Scientist: The target is the cyanophage baseplate Pam3 plug gp18 domain-containing protein, taken as this sequence: MKTISLENRKSQSVIASLDGQNCTIRLNQMQSGLYMDLTVDGNPIIQGVPCLYANRIVRYSYLGFKGELFFLDNEGHSDPSYEGLTDRFPLYYITEAELVQ

The starting minibinder is: SNLRMLFLEFEDPDGNIIRVKVRRLPDGDVEIVVTVGGQSYVKKYGRYYIRDDRGNDREIPDSFFDDPDRPEVVRRTKRMFENLADFFRSLLQ

A model of the two together, with the target as the first chain:
Amino acid sequence: MKTISLENRKSQSVIASLDGQNCTIRLNQMQSGLYMDLTVDGNPIIQGVPCLYANRIVRYSYLGFKGELFFLDNEGHSDPSYEGLTDRFPLYYITEAELVQ
Amino acid sequence: SNLRMLFLEFEDPDGNIIRVKVRRLPDGDVEIVVTVGGQSYVKKYGRYYIRDDRGNDREIPDSFFDDPDRPEVVRRTKRMFENLADFFRSLLQ
Repeated sequence: MKTISLENRKSQSVIASLDGQNCTIRLNQMQSGLYMDLTVDGNPIIQGVPCLYANRIVRYSYLGFKGELFFLDNEGHSDPSYEGLTDRFPLYYITEAELVQ
Repeated sequence: SNLRMLFLEFEDPDGNIIRVKVRRLPDGDVEIVVTVGGQSYVKKYGRYYIRDDRGNDREIPDSFFDDPDRPEVVRRTKRMFENLADFFRSLLQ
């Protein structure tokens, strides 16, 4: 499992190599929550998906992403917000092999 | 879903290697085993244990993780049990 390093910002883009996939993760803080766009090898996979506590962000492998992304809360059970992205709300990547069985 | 087990290994910001095993129990609860510092900590059926090298579980109080004399990585294990149980349940939906 891999931790994706983030900043405490309302809007950011992070480039990560995830199991041989060249990913761009865009996070946008809206009034209703934190939202993700994911691009894999230049292809948009998800756009405007809510980031929820302990929940699959991509969910479906047929979208063209191997593995899964999710947030946890080191201090409770809350959905992530931009103020805590450095430490309170870690973003994790797990491989398809870690998910299957 | 046929998910029976989740096995994770990662390094925390302090350089500790954390290993986690999550599995379903017969009654729909989950067993979570967190290994850090060469010691295995277990949560199952709402109770906490230390697991030895032979797989024997000795029950401990949940206040064990609140002891200020414990290393911080061990104290964080209680939150980790809660978070990973929630994530594992999300995989079953």

Colleague: Every structure and outcome here is a computed prediction, untested by experiment.

Scientist: What does the swap P13S do to the binder?

Colleague: It gives about as good a predicted binder, so the start remains the working design. Position 13 sits in a binder loop, and neither proline nor serine keeps in contact with the target here.

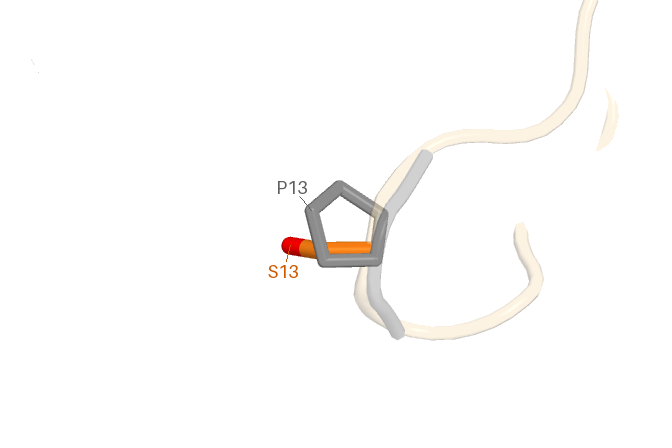
Binder swap P13S, with the old side chain gray and the new one orange; target residues, blue in these close-ups, are too distant to appear here. The close-ups each come from a single predicted structure, whose polar contacts are dashed; the text counts only contacts that most of the models share.

Scientist: What about F87R, in the binder's second helix?

Colleague: That design is a far poorer predicted binder. F87 rests against the target's A54, F70 and I94, a nonpolar patch well suited to an aromatic ring. With arginine, the binder can't be placed reliably. The likely cost is pushing a charged group into greasy surroundings, and F87 stays.

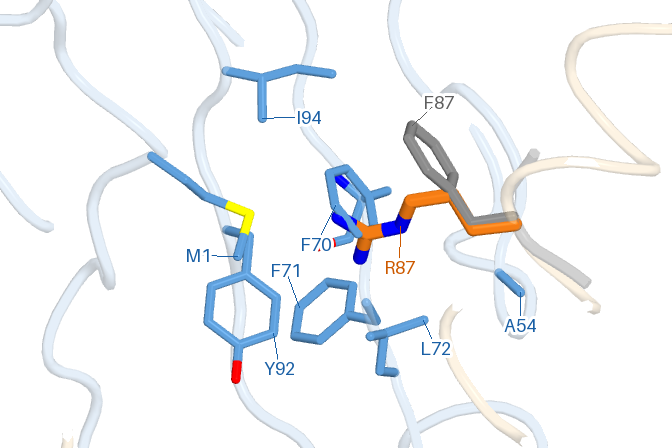
F87R laid onto the earlier design's pose, near target A54, F70, L72 and I94.

Scientist: And R79Q, on the same helix?

Colleague: It makes a better predicted binder and becomes the working design. Arginine lies against the target's N74 and E75. Glutamine keeps the N74 contact and hydrogen bonds to the backbone of target G76, as the binder's N83 now does too. A shorter, neutral amide seems to suit this loop, whose backbone offers it a partner.

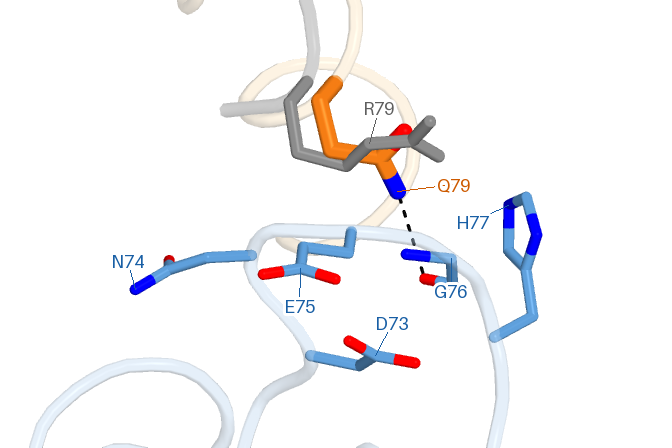
R79Q beside the target loop from D73 to H77.

Scientist: With Q79 in place, how does F87S fare?

Colleague: The result is a much poorer predicted binder, with no dependable placement on the target. Serine is small and polar, so it presumably leaves bare the patch of target A54, F70 and I94 that phenylalanine covers.

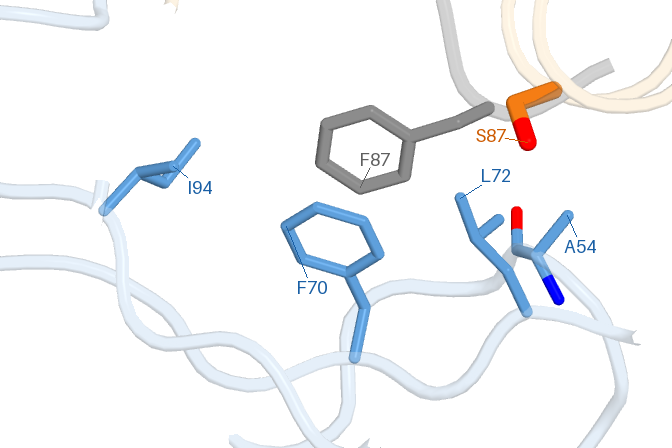
F87S overlaid on the earlier design's pose, with target A54, F70, L72 and I94.

Scientist: Suppose L3T, M5W and Q79Y come together.

Colleague: They give a poorer predicted binder, and none is kept. In a binder loop, L3 has side-chain contact and a backbone hydrogen bond with target Q101, and threonine loses both. On the first strand, W5 only grazes Q101, where methionine has no lasting contact. Y79 spreads along target N74 to H77 but gives up glutamine's hydrogen bond to G76.

Elsewhere, binder L6 meets target Q101 and binder E11 gains a backbone hydrogen bond to target T3, while binder S90 leaves target N55 and binder E72 comes near the like charge of target D87. The lost bonds or that repulsion could matter, but no single swap can be blamed.

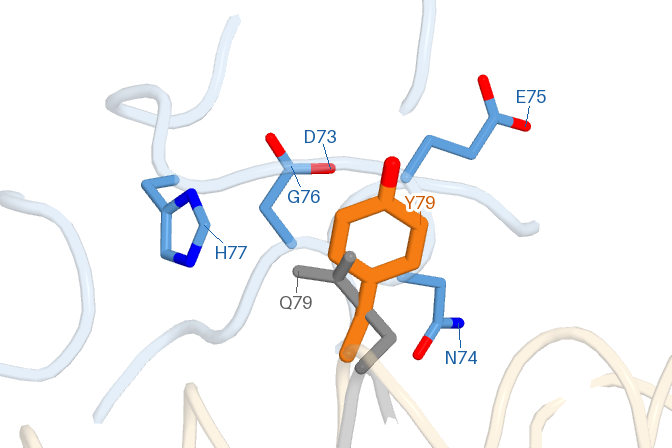
Q79Y against target D73, N74, E75, G76 and H77.

Scientist: What happens with S1Q, D86Y and Q93W?

Colleague: This is a far poorer predicted binder, whose position on the target is uncertain. In the working design, S1 and Q93, at the binder's ends, only brush target Q101 and R59 respectively. D86, on the second helix, leans on target Y53 and hydrogen bonds to it. Replacing that carboxylate with a bulky ring is the natural suspect, though the swap isn't isolated.

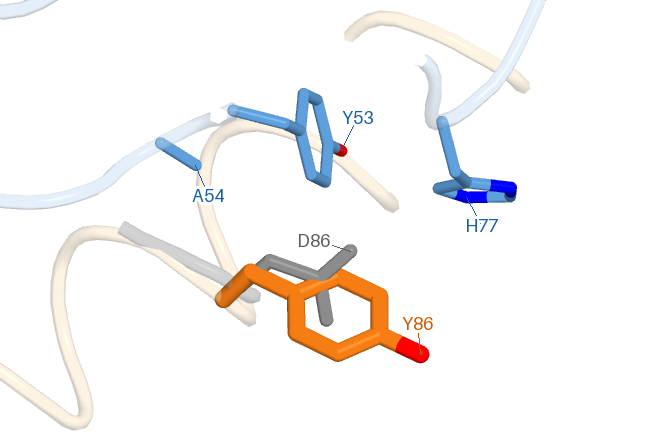
D86Y near target Y53, A54 and H77.

Scientist: And F10W with N83D and F87W?

Colleague: Again the predicted binder is far poorer, and its new contacts can't be trusted. Each swap alters an interface residue. Binder F10, on the first strand, lies against target M1, and F87 covers the nonpolar patch. Binder N83 nestles against target Y53 and L72, hydrogen bonding to Y53 and the backbone of D73 and G76. Aspartate lacks asparagine's side-chain donor and adds a charge, while the tryptophans may be too bulky. Any of these could contribute.

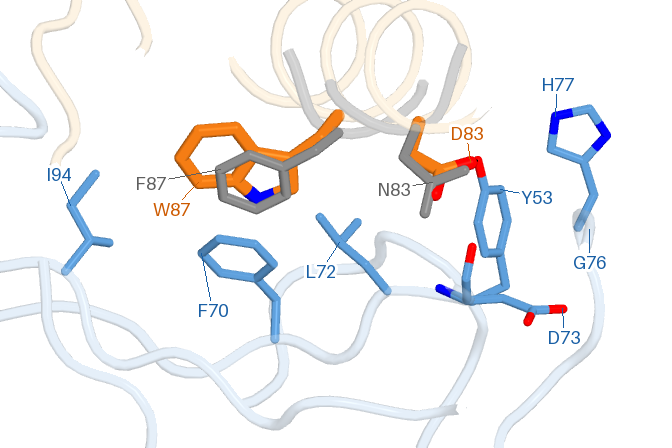
N83D and F87W among target Y53, F70, L72, D73, G76 and I94.

Scientist: How about M5S, N83G and F87S?

Colleague: They also make a far poorer predicted binder, without a reliable bound arrangement. Binder M5 has no regular contact to lose, but glycine removes the hydrogen-bonding amide at 83 and serine removes the ring at 87. F87S alone already causes a large drop, so this design says little about its companions.

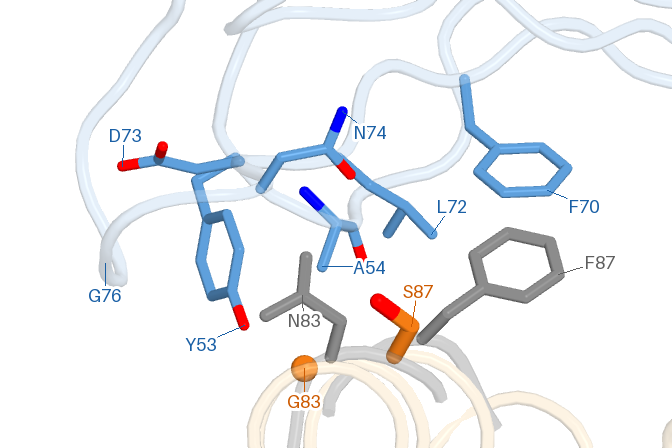
N83G and F87S laid onto the earlier design's pose, near target Y53, A54, F70, L72 and D73.

Scientist: What does F87M do?

Colleague: It yields a comparable predicted binder, and the working design keeps F87. Methionine holds on to target F70 and I94 and trades A54 for L72. The binder's S90 and L91 also reach target F70, though S90 loses target N55. Apparently the patch doesn't require a ring, since a long, flexible, nonpolar side chain can cover it too.

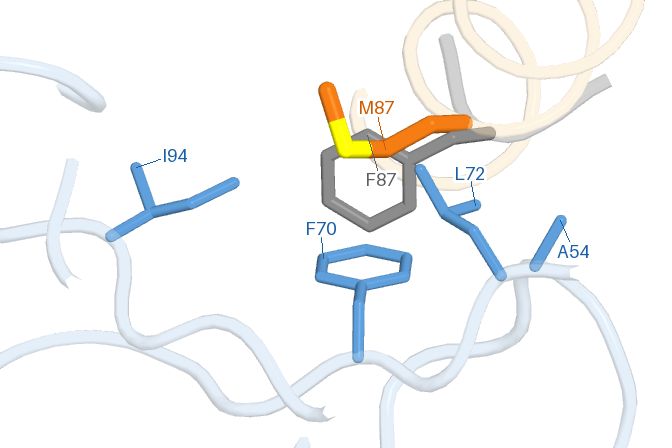
F87M with target A54, F70, L72 and I94.

Scientist: And F7L, on the binder's first strand?

Colleague: That is a better predicted binder, so L7 joins Q79 in the working design. Phenylalanine only skims target E98. Leucine settles against Q101, the target's terminal residue, and forms a backbone hydrogen bond with it. A leucine side chain can't hydrogen bond, so its smaller size may simply let the strand and the target's tail come together.

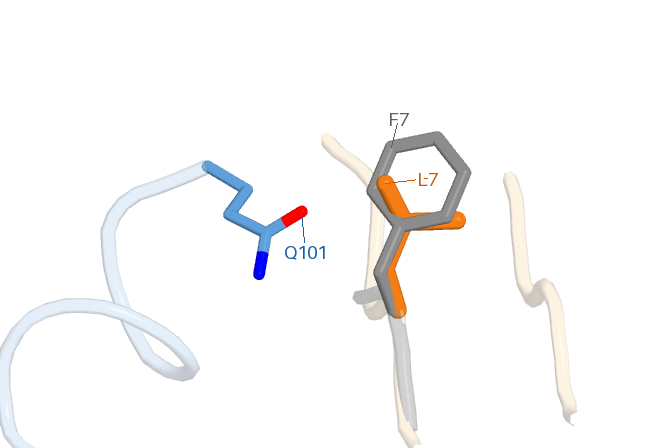
F7L next to target Q101.

Scientist: How does P13S behave in this working design?

Colleague: Here it gives a poorer predicted binder and isn't kept. Neither residue has a persistent target contact, so the contacts don't explain the drop. A swap that is neutral in one background need not be neutral in another.

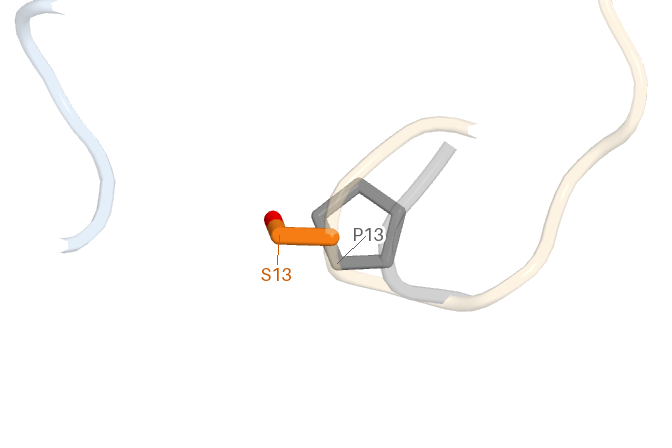
P13S, with no target residue near enough to be drawn.

Scientist: What about D67N?

Colleague: The predicted binder is about as good as before, and D67 stays. This binder loop position doesn't engage the target as either aspartate or asparagine, which fits the small effect of removing its charge.

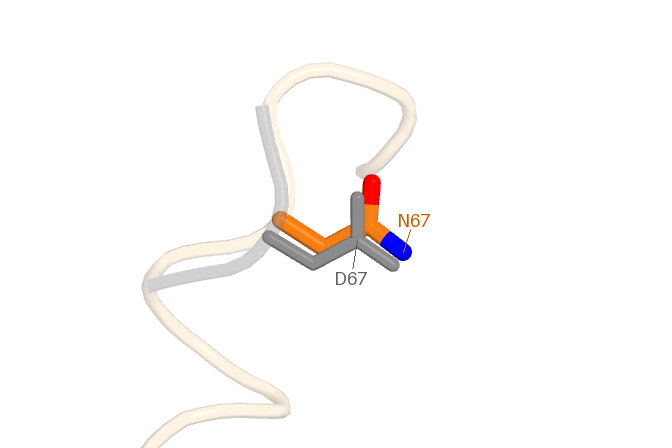
D67N, with no target residue within drawing range.

Scientist: And L6R, on the first strand?

Colleague: A far poorer predicted binder results, with no trustworthy placement. L6 makes only glancing contact with target E98, so the contacts hardly account for the loss. Leucine may support the binder's own fold. In any case, a nearby target glutamate isn't enough to make arginine welcome.

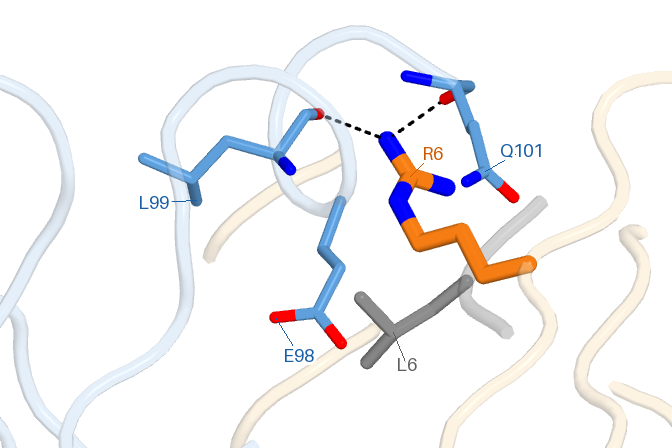
L6R near target E98, L99 and Q101.

Scientist: How does F87N compare?

Colleague: It is a much poorer predicted binder, and where it would sit is unclear. Asparagine is shorter than phenylalanine and polar, a poor match for target A54, F70 and I94. Together with arginine and serine, it suggests that this position needs a sizeable nonpolar side chain.

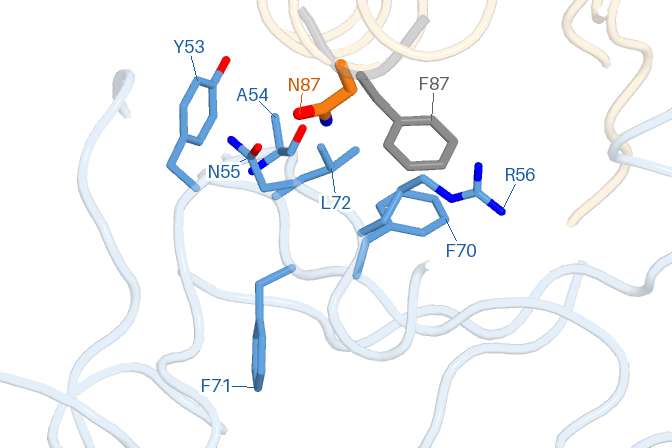
F87N superimposed on the earlier design's pose, near target Y53, A54, F70 and L72.

Scientist: What comes of L7F, E82F and F87L together?

Colleague: The combination is a poorer predicted binder, so the working design stands. Restoring F7 loses the backbone hydrogen bond to target Q101 and leaves only faint contact with E98 and Q101. Position 82, on the second helix, just brushes target Y53 and H77 with either side chain. L87 keeps target F70 but loses A54 and I94, although binder L8 picks up I94. Undoing a helpful swap and covering less of the patch could both contribute.

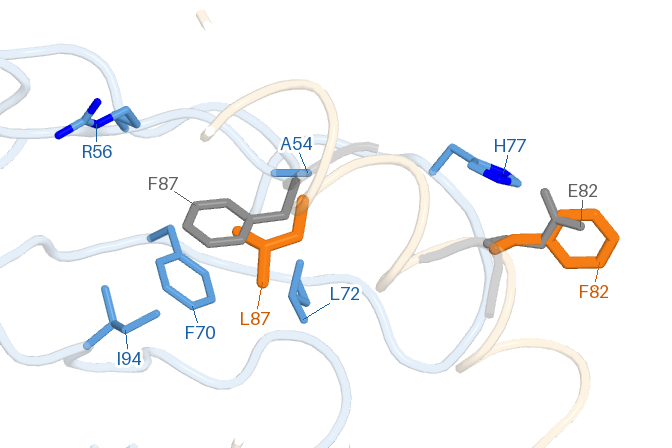
F87L and E82F with target A54, F70, L72, H77 and I94.

Scientist: And L6I, E82Y and F87L?

Colleague: That set makes a far poorer predicted binder. Like the residues they replace, I6 only skims target E98, and Y82 only skims target Y53 and H77. L87 again holds just F70 of the target patch. Binder L7 stops resting on target Q101, binder F10 leaves target Y92, and binder N83 loses its hydrogen bond to target G76. New contacts, from binder L8 to target I94 and from binder Q93 to target R59, evidently don't compensate. Leucine may lack the reach needed at 87, but it appears only alongside other swaps.

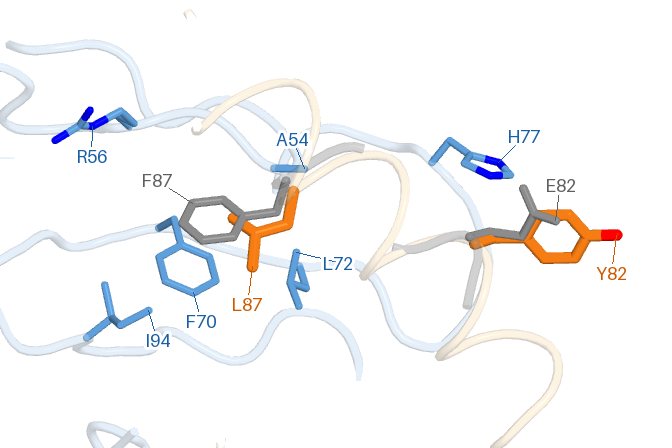
F87L and E82Y with target A54, F70, L72, H77 and I94.

Scientist: What about P13S, E72R and L84F?

Colleague: This is a far better predicted binder, and all three enter the working design. Neither P13 nor E72 holds a target contact, whereas S13 hydrogen bonds to target D87 and R72, on the second helix, forms a salt bridge with it. A hydroxyl and a positive charge both suit that carboxylate. Further along the helix, L84 only grazes target L72, while the larger F84 lies against both M1 and L72.

The binder also gains contacts from L8 to target I94 and from R76 to target N74, plus a backbone hydrogen bond from E11 to target T3, though L7 no longer rests on target Q101. The credit belongs to the set. P13S alone is neutral or harmful, so any benefit from it probably depends on its companions.

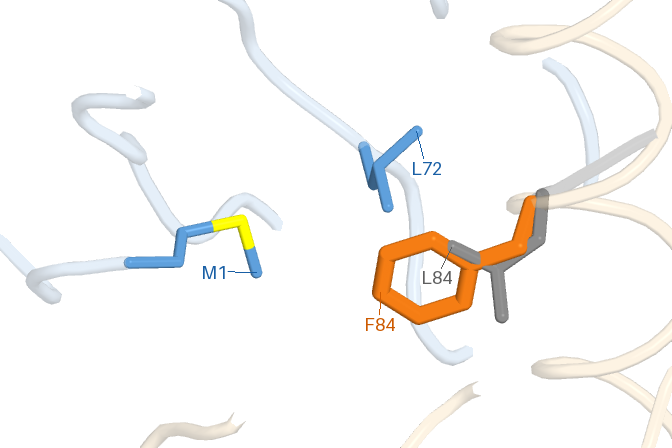
L84F beside target M1 and L72.

Scientist: From there, what do L3Y, R72E and R76L do?

Colleague: They produce a poorer predicted binder and are dropped. Y3 sits against target L99, where leucine only brushes L99 and Q101. But binder R72 and R76 each form a salt bridge with target D87, and both are lost. E72 has no stable contact, and L76 scarcely reaches target N74. The hydrogen bonds from binder S13 to target D87 and binder E11 to target T3 also go, as does binder Q79's contact with target E75, while binder S90 regains target N55. This supports a preference for positive charge around D87, without separating the swaps.

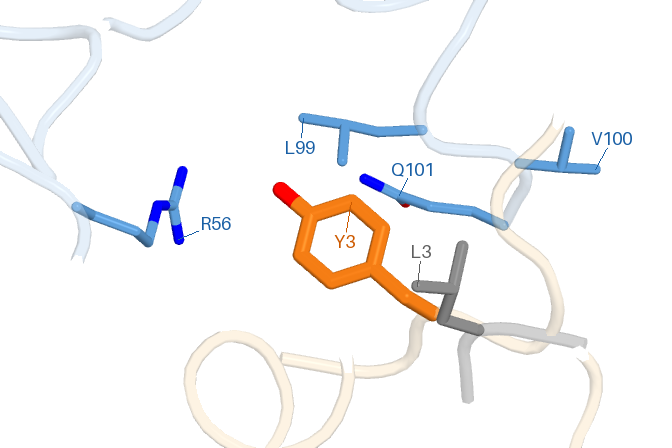
L3Y near target R56, L99, V100 and Q101.

Scientist: And F87M in this background?

Colleague: It is an essentially equivalent predicted binder, so F87 stays. Methionine again touches target F70, L72 and I94, giving up A54. Binder S90 and L91 gain target F70, while binder L8 loses target I94. Seeing this in different backgrounds strengthens the case that nonpolar coverage matters more than aromaticity.

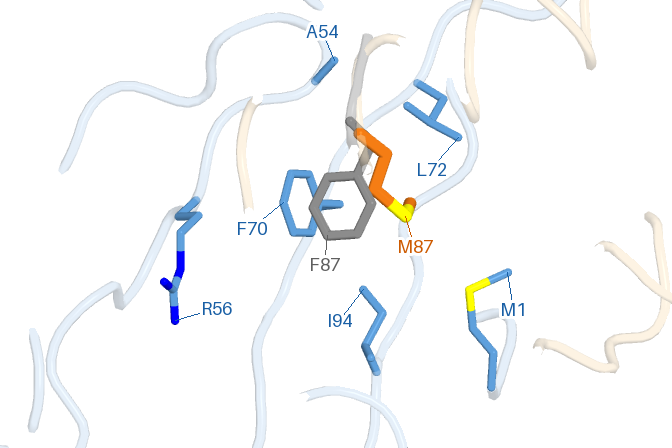
F87M among target M1, A54, F70, L72 and I94.

Scientist: Which design comes out best overall?

Colleague: The one carrying F7L, P13S, E72R, R79Q and L84F, a far better predicted binder than the start, with a confidently modelled interface. Its sequence is: SNLRMLLLEFEDSDGNIIRVKVRRLPDGDVEIVVTVGGQSYVKKYGRYYIRDDRGNDREIPDSFFDDPDRPRVVRRTKQMFENFADFFRSLLQ

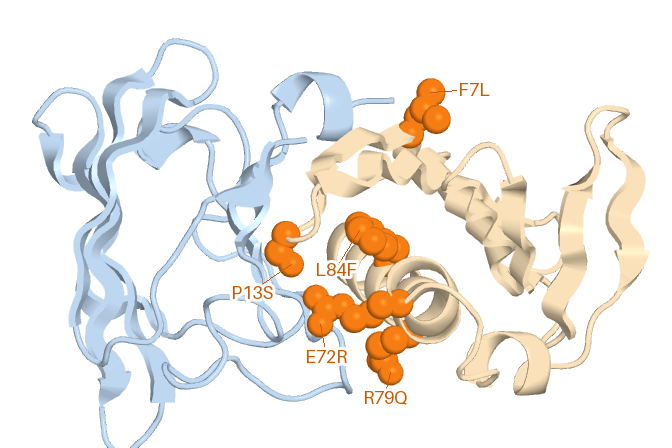
The whole final complex, with the target pale blue, the binder pale orange and the side chains that differ from the start as orange spheres.

Scientist: So what does this target want from a binder?

Colleague: The predictions favor a helix that brings nonpolar side chains to the target's greasy surface and polar partners to its loops. The clearest need is phenylalanine or methionine at binder position 87, over target F70 and I94. Around it, binder F84 meets target M1 and L72, and binder L91 meets target R56 and L99.

Among the polar positions, they favor glutamine at binder 79, bonding to the backbone of target G76. The best design also keeps N83 and D86 for hydrogen bonds to target Y53, and S90 for the backbone of target A54. It surrounds target D87 with R72, R76 and S13, though the support for that arrangement, as for F84, comes from combined swaps.

Along the binder's first strand, nonpolar L8 and F10 cover target M1 and reach I94 and Y92 respectively, while E9 and E11 make backbone hydrogen bonds to target M1 and T3. Leucine is favored over phenylalanine at binder 7, although its contact with the target's tail doesn't persist.

The predictions argue against small, polar or charged residues at binder 87 and against arginine at 6. Less directly, they discourage giving up the hydrogen bonds at 79, 83 and 86, or removing the positive charges that face target D87.